The binder covered a surface of a bacterial YdhG-like domain-containing protein where strands and loops presented aromatic side chains and exposed backbone, next to a helix and loop rich in arginine and lysine. It was a helical minibinder of 81 residues.

Target sequence: MMKPPAASVDDYLARLPADQRAALEVLRGQIRAAAPEAVEAISYGLPTFKLNGNLVHFGAAAKHCAFYPGAVMDVFAERLAGFDTAKGTIRFQPAAPLPPDLVEDIVRHRVARNVEIAAERAKRKL

Starting binder: NIITLEQLEKELKKLEELVKNEGGEDWSDLEELIDDIESIIEELAEGEPAEYAEILDKLAKEVHKIKVSLFTKWFKKELKQ

This is the structural model for those sequences.
């Protein structure tokens, strides 16, 4: 029977197997440290950090964890070589967490992008 | 505001082309486009008389519903792998 969507990030993580929950709590803490003004929510059924809009998402699949930082793949292509990536997606195993400095740099890049977009939209007001 | 209406039409054509190409692009590029469309509609609503503003607010809510549905399905499919 399908469970209702999670109401919060805490609820989402509480539903996971222990290894995935622990790994995503580590990622959650890394994102929070890199973007302390961001707030948590559930968007698209996933844990989400928001700052001037959706910032990053993360979640768990049956066989991996996933970090969804969006359109950073070209900027970080060299540092992402050797990682399991797809369009806007970085997959990882609970036993092999993403490097802390990579997560920090990616999140800070996303923060800067969101601020830039918000400024561009503000300029359209006439 | 005629410039903002022309901008909305341009962005909607971009969205139509991305959907025709099966939305195989990065989810965040598509999300940014849809967010920009919502922003333009909201700006149009601010500059219009009440009857047109209400129609535009309804349109923005419809775009938001489509966005949520689209990406909820996308992420569910991604996480089933």
């Amino acid at each position: 029977m399908m469970k209702p969507p999670a109401a919060s990030v805490d609820d989402y993580l509480a539903r996971l197997p222990a290894d995935q929950r622990a790994a995503l709590e580590v990622l959650r803490g890394q994102i929070r440290a890199a973007a302390p003004e961001a707030v948590e929510a559930i968007s698209y059924g996933l844990p989400t950090f928001k700052l001037n809009g959706n910032l990053v998402h993360f979640g768990a699949a049956a066989k991996h964890c996933a970090f969804y930082p969006g359109a950073v793949m070209d900027v970080f292509a060299e540092r992402l070589a050797g990682f399991d990536t797809a369009k806007g997606t970085i997959r990882f195993q609970p036993a092999a967490p993403l490097p802390p400095d990579l997560v920090e740099d990616i999140v800070r890049h996303r923060v800067a992008r969101n601020v830039e977009i918000a400024a561009e939209r503000a300029k359209r007001k006439l | 505001n005629i410039i903002t209406l022309e901008q909305l039409e341009k962005e909607l054509k971009k969205l139509e082309e991305l959907v025709k190409n099966e939305g195989g692009e990065d989810w965040s590029d598509l999300e940014e486009l849809i967010d920009d469309i919502e922003s333009i509609i909201e700006e149009l609503a601010e500059g219009e008389p009440a009857e047109y503003a209400e129609i535009l607010d309804k349109l923005a809510k419809e775009v938001h519903k489509i966005k949520v549905s689209l990406f909820t399905k996308w992420f569910k499919k991604e996480l089933k792998q």

At the start, the binder's second helix set W27 against target H57 and Y68, hydrogen bonded through E31 to target Y44 and N54, and offered acidic side chains to target R121 and R124. Its third helix laid F71, F75 and L79 across the patch around target Y44, L46 and Y68. All structures and binding effects described here were computed, and however plausible, none was measured.

## Step 1: D35N, D36E, D57Y

Together, D35N, D36E and D57Y improved predicted binding and became part of the running best. The longer E36 kept the salt bridges to target R121 and R124, N35 still only grazed R121, and Y57 made no lasting contact. Elsewhere, binder D29 gained a salt bridge to target K87 and W27 a hydrogen bond to target T89, while S39 lost its bond to target R124. No single mutation could be credited.

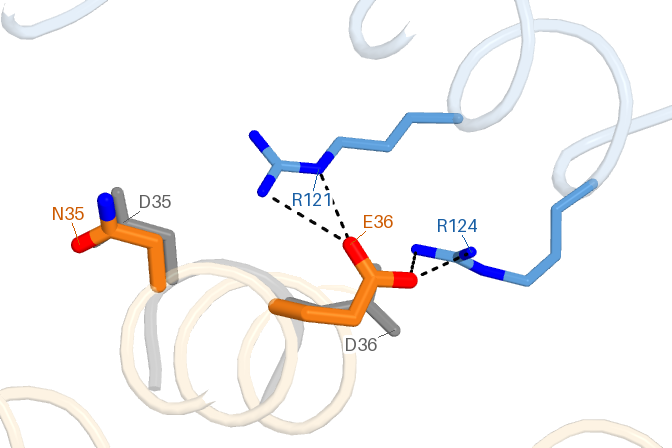
D36E and D35N beside target R121 and R124, with old side chains gray, new ones orange and target residues blue. The close-ups each come from a single predicted structure, whose polar contacts are dashed; a bond that most other predictions lack is treated as absent in the text.

## Step 2: W27Y, E31D, F71V

With W27Y, E31D and F71V, predicted binding was essentially unchanged, and the running best stood. Y27 hydrogen bonded to the backbone of target Y68, G70 and G88, where tryptophan had bonded only to that of G88. The shorter D31 held target Y44 but lost N54, and V71 still rested against Y44. Gains and losses may have cancelled.

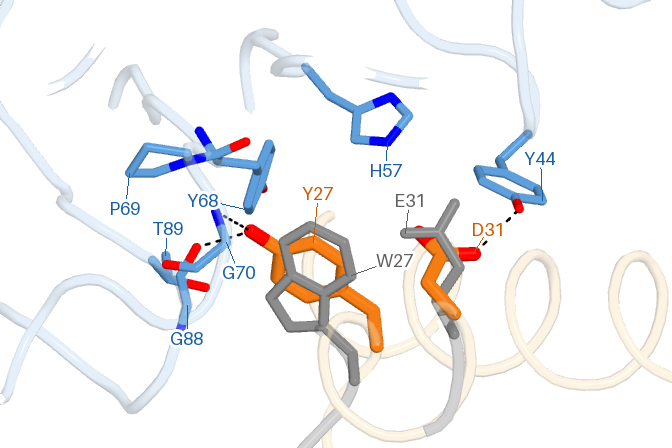
W27Y and E31D among target Y44, H57, Y68, G70 and G88.

## Step 3: A45L, A50S, A53S

The variant carrying A45L, A50S and A53S came out behind in the prediction and was dropped. None of these positions steadily touched the target before or after, so direct contacts did not explain the result. Serine favors helices less than alanine does, and two of them may have loosened the binder's third helix.

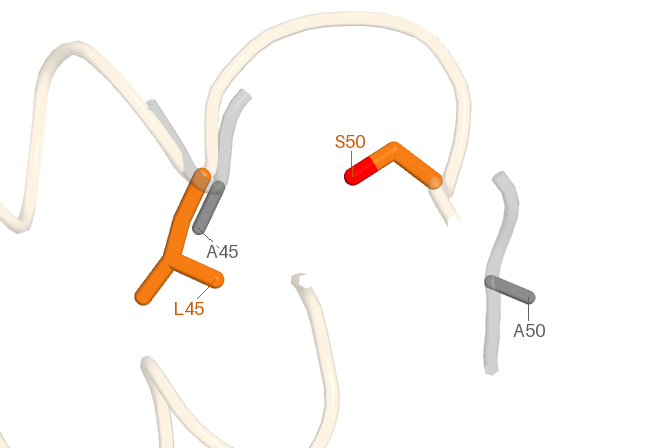
A45L and A50S, with no target residue near enough to draw.

## Step 4: W27Y, E43L, F71V

W27Y, E43L and F71V were computed to be favorable, and all three were carried forward. Y27 again made three backbone hydrogen bonds, and V71 stayed against target Y44. L43 traded a salt bridge with target R124 for packing against it, presumably along the arginine's carbon chain. Binder E31 added a hydrogen bond to target H57. The advantage over step 2 could have come from gaining L43, keeping E31, or both.

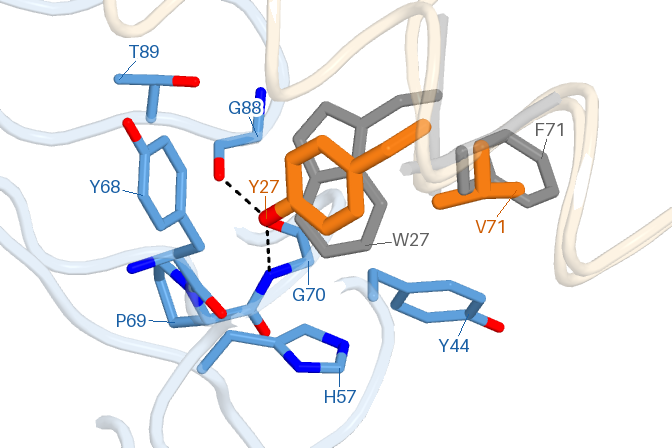
W27Y and F71V with target Y44, H57, Y68, G70 and G88.

## Step 5: K14A, E31D

Predicted binding was greatly reduced by K14A and E31D, which were discarded. K14 had lain away from the interface in the first helix, whereas E31 had bonded to target Y44, N54 and H57. The variant could not be placed reliably, so blaming aspartate's shorter reach was only an inference.

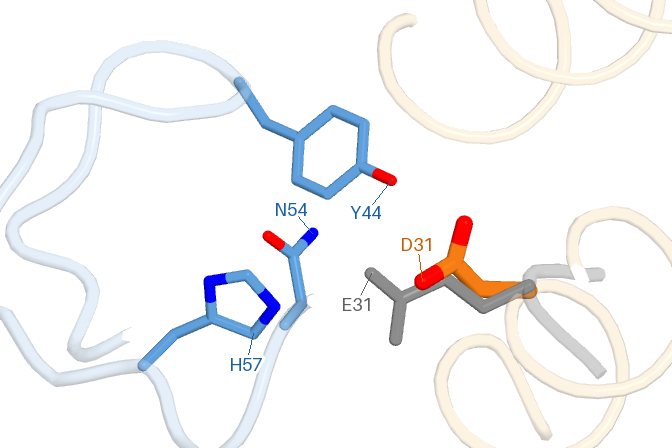
E31D, overlaid on the earlier pose, near target Y44, N54 and H57.

## Step 6: E36D, V71I, T72M

E36D, V71I and T72M fell far behind in the prediction and were not kept. No dependable complex emerged. Binder V71 and T72 had both leaned on target Y44, which larger replacements might have crowded, although phenylalanine had once fitted at 71. D36 had bridged target R121 and R124 in the starting design, so the cause remained unclear.

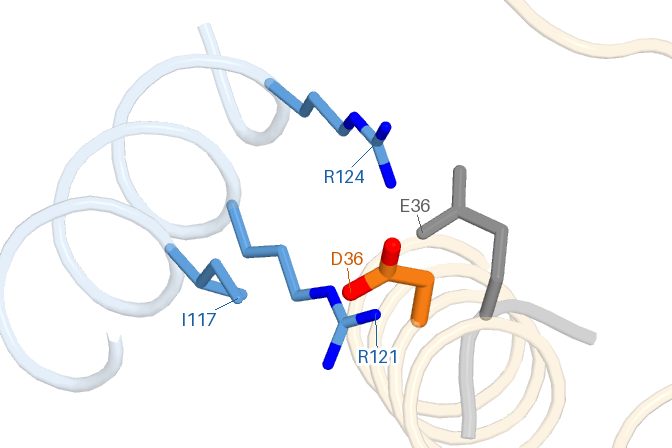
E36D, overlaid on the earlier pose, beside target I117, R121 and R124.

## Step 7: L43V, K67R, F75M

The combination of L43V, K67R and F75M was computed to be strongly unfavorable and was set aside. L43 had lain along target R124 and K125, K67 had brushed target Y44, and F75 had nestled among target Y44, L46, H57 and Y68. Losing a rigid ring from that largely aromatic patch was a plausible cause, but the variant's position was too uncertain to show it.

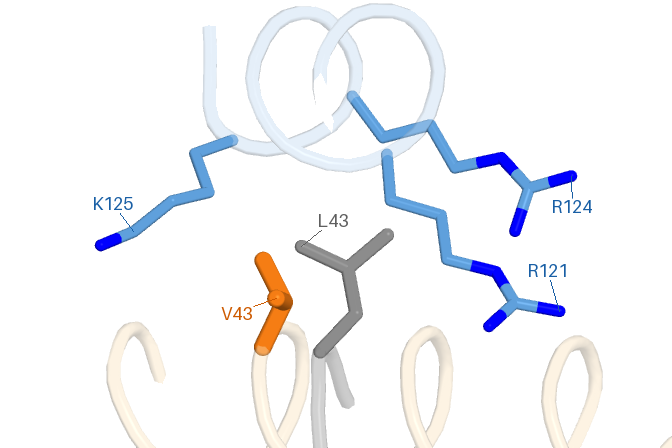
L43V, overlaid on the earlier pose, with target R121, R124 and K125.

## Step 8: N21K, E31D

N21K with E31D sharply reduced predicted binding, leaving the running best in place. Binder position 21 stayed clear of the target. D31 kept the hydrogen bond to target Y44 but lost the packing there and the bonds to N54 and H57. One methylene less apparently left the carboxylate unable to reach all three partners.

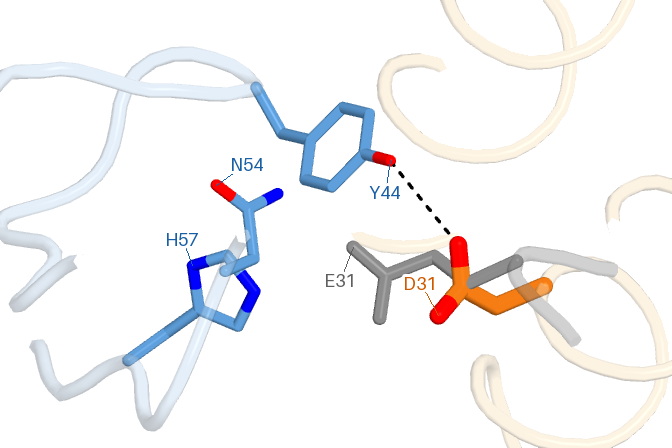
E31D facing target Y44, N54 and H57.

## Step 9: E31Y, E46P, K76I

E31Y, E46P and K76I came out far behind in the prediction and were abandoned, with no trustworthy structure to inspect. A bulky tyrosine probably could not reproduce the three hydrogen bonds of binder E31. Proline replaced a glutamate that had touched target K125, and may also have distorted the second helix. Binder K76 had made no persistent contact.

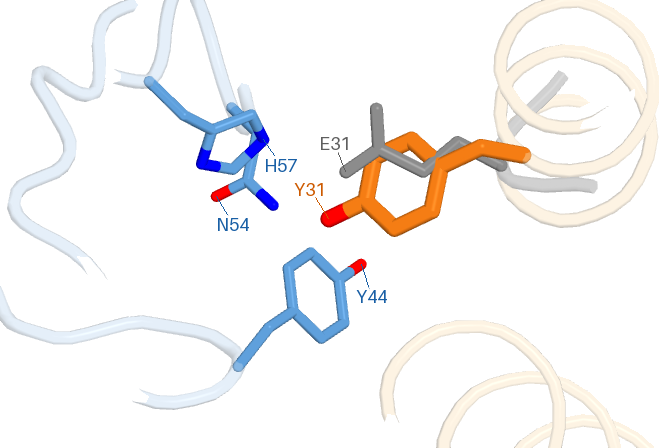
E31Y, overlaid on the earlier pose, against target Y44, N54 and H57.

## Step 10: S28R, S39K

Predicted binding was reduced with S28R and S39K, and neither was retained. S28 had sat against target G70, while R28 reached the backbone of target N54 and L55 but came close to target R110. K39 only skimmed target R121, where serine had packed. Both mutations brought positive charge toward arginines, so repulsion may have outweighed the new bonds.

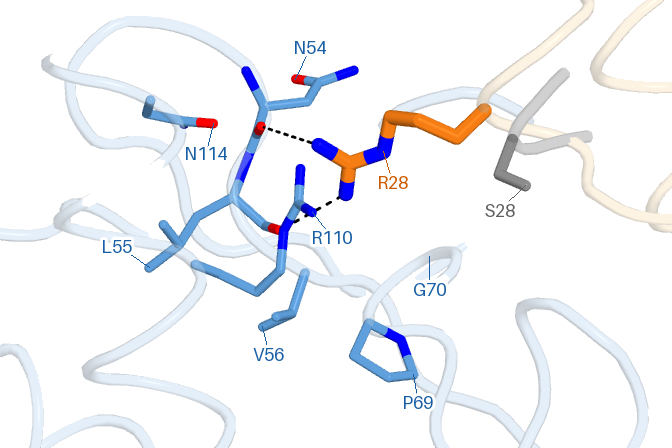
S28R with target N54, L55, G70 and R110.

## Step 11: D29E, E31D, L43E

D29E, E31D and L43E were computed to be highly unfavorable and went no further. E29 lost the salt bridge to target K87, D31 again bonded only to target Y44, and E43 scarcely met target R124, where leucine had packed. Contacts thinned at three places along the second helix, suggesting that acidic groups needed accurate placement even on this basic surface.

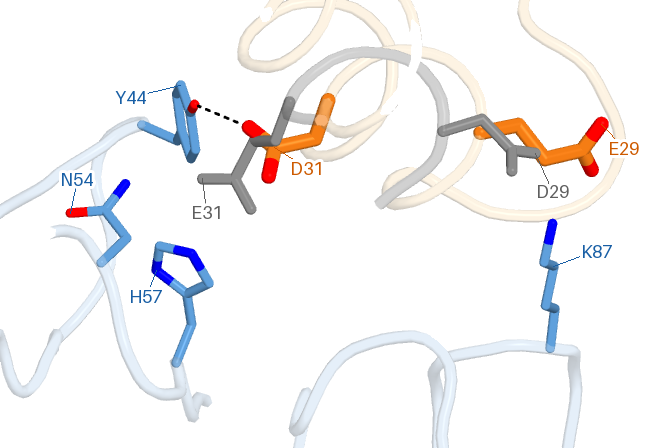
E31D and D29E near target Y44, N54, H57 and K87.

## Step 12: D26Q, S39N, E78I

The prediction put D26Q, S39N and E78I far behind the running best, which stayed as it was. D26 had bonded to the backbone of target G88, S39 had touched target R121, and E78 had engaged target Y68 and R91. Isoleucine could not replace the salt bridge to R91, but without a reliable pose the blame could not be divided.

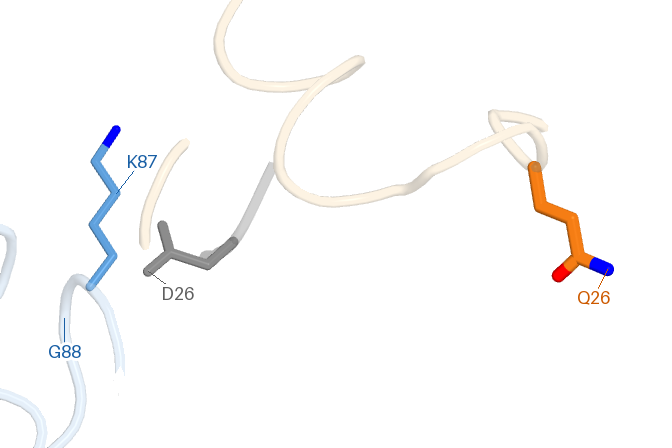
D26Q, overlaid on the earlier pose, beside target K87 and G88.

## Step 13: E25Y, L44I

E25Y and L44I came out ahead in the prediction and entered the running best. Neither binder position, one in a loop and the other in the second helix, held a steady target contact before or after. The contacts left this gain unexplained, though an effect on the binder's own conformation was possible.

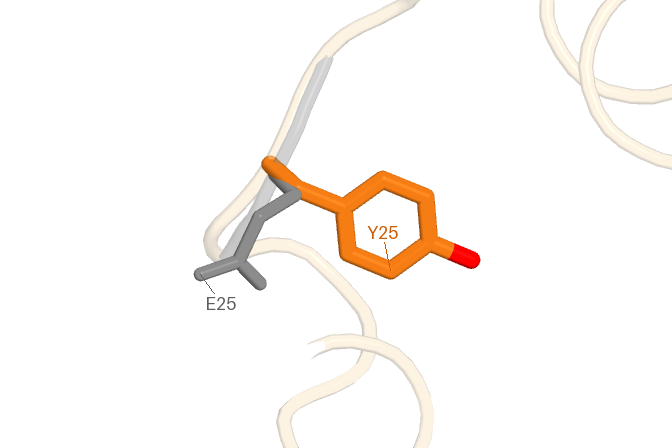
E25Y, with no target residue near enough to draw.

## Step 14: E32W, E36W

E32W and E36W greatly reduced predicted binding and were rejected. Binder position 32 exchanged a faint contact with target A71 for faint ones with R113 and I117. W36 gave up the salt bridges to target R121 and R124 and found no stable partner, which made lost charge pairing the likelier explanation.

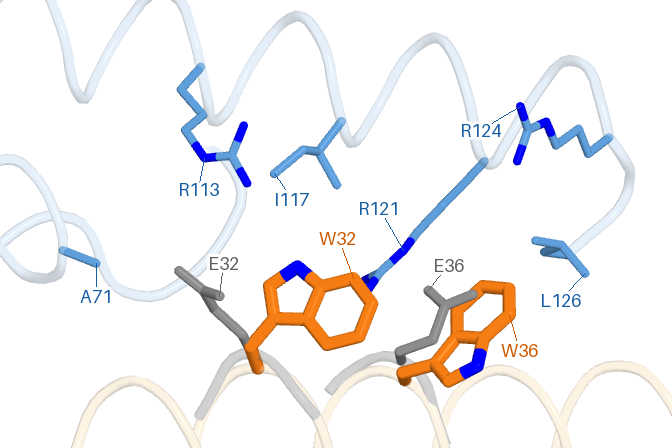
E36W and E32W with target A71, R113, I117, R121 and R124.

## Step 15: K67W, F75V, E78W

Computed as a set, K67W, F75V and E78W were very unfavorable and were not adopted. The binder took a different pose, in which none of the three steadily touched the target. Removing both the F75 ring from the patch around target Y68 and the E78 salt bridge to target R91 may have unseated the third helix.

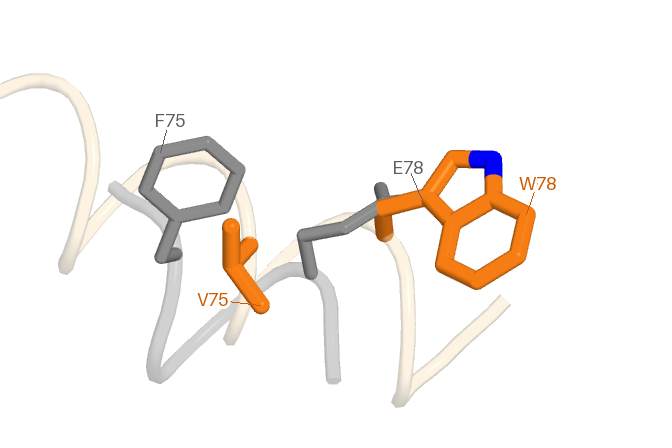
F75V and E78W, with the old binder overlaid on the new pose and no target residue near enough to draw.

## Step 16: K67I, E78D, L79W

K67I, E78D and L79W reduced predicted binding and were left out. I67 made no regular contact, while D78 preserved the salt bridge to target R91. W79 packed against target G45 and L46, leaving A61, and made a backbone hydrogen bond to target A62. Farther away, binder E31 lost its packing on target Y44 and E36 its bridge to target R121, perhaps because the larger ring shifted the binder.

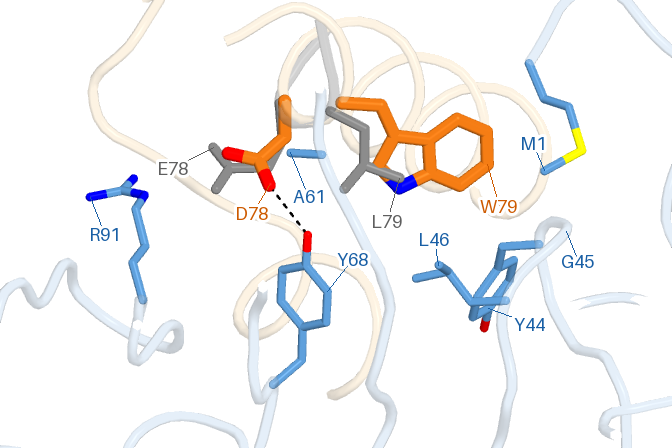
L79W and E78D among target G45, L46, A61, Y68 and R91.

## The final design

The best design came from step 13 and was far ahead of the start in predicted binding, with a confidently modelled interface. It carried E25Y, W27Y, D35N, D36E, E43L, L44I, D57Y and F71V.

Final binder: NIITLEQLEKELKKLEELVKNEGGYDYSDLEELINEIESIIELIAEGEPAEYAEILYKLAKEVHKIKVSLVTKWFKKELKQ

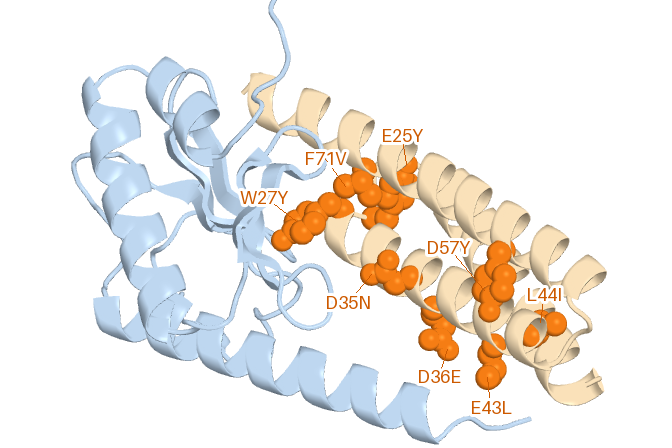
The final complex, with the target pale blue, the binder pale orange and side chains that differ from the start as orange spheres.

## What the predictions favored

At the center, the predictions favored an aromatic residue at binder position 27, where tyrosine both packed and bonded to the backbone of target Y68, G70 and G88. They favored glutamate at 31, long enough to reach target Y44, N54 and H57. On the third helix, the best design covered the patch around target Y44 and L46 with V71, the ring of F75 and the aliphatic L79.

Around that core, the predictions favored acids matched to the target's basic residues: binder D29 with target K87, E36 with target R121 and R124, and E78 with target R91. Leucine at binder position 43 suited the flank of target R124, and small serines fitted at 28 and 39.

Because mutations came in groups, the warnings were inferences. Aspartate at binder position 31 appeared in one level variant and three far poorer ones. The predictions also argued against removing the ring at 75, putting large hydrophobic residues in place of E36 or E78, adding positive charge near the target's arginines, and introducing residues that weaken the binder's helices.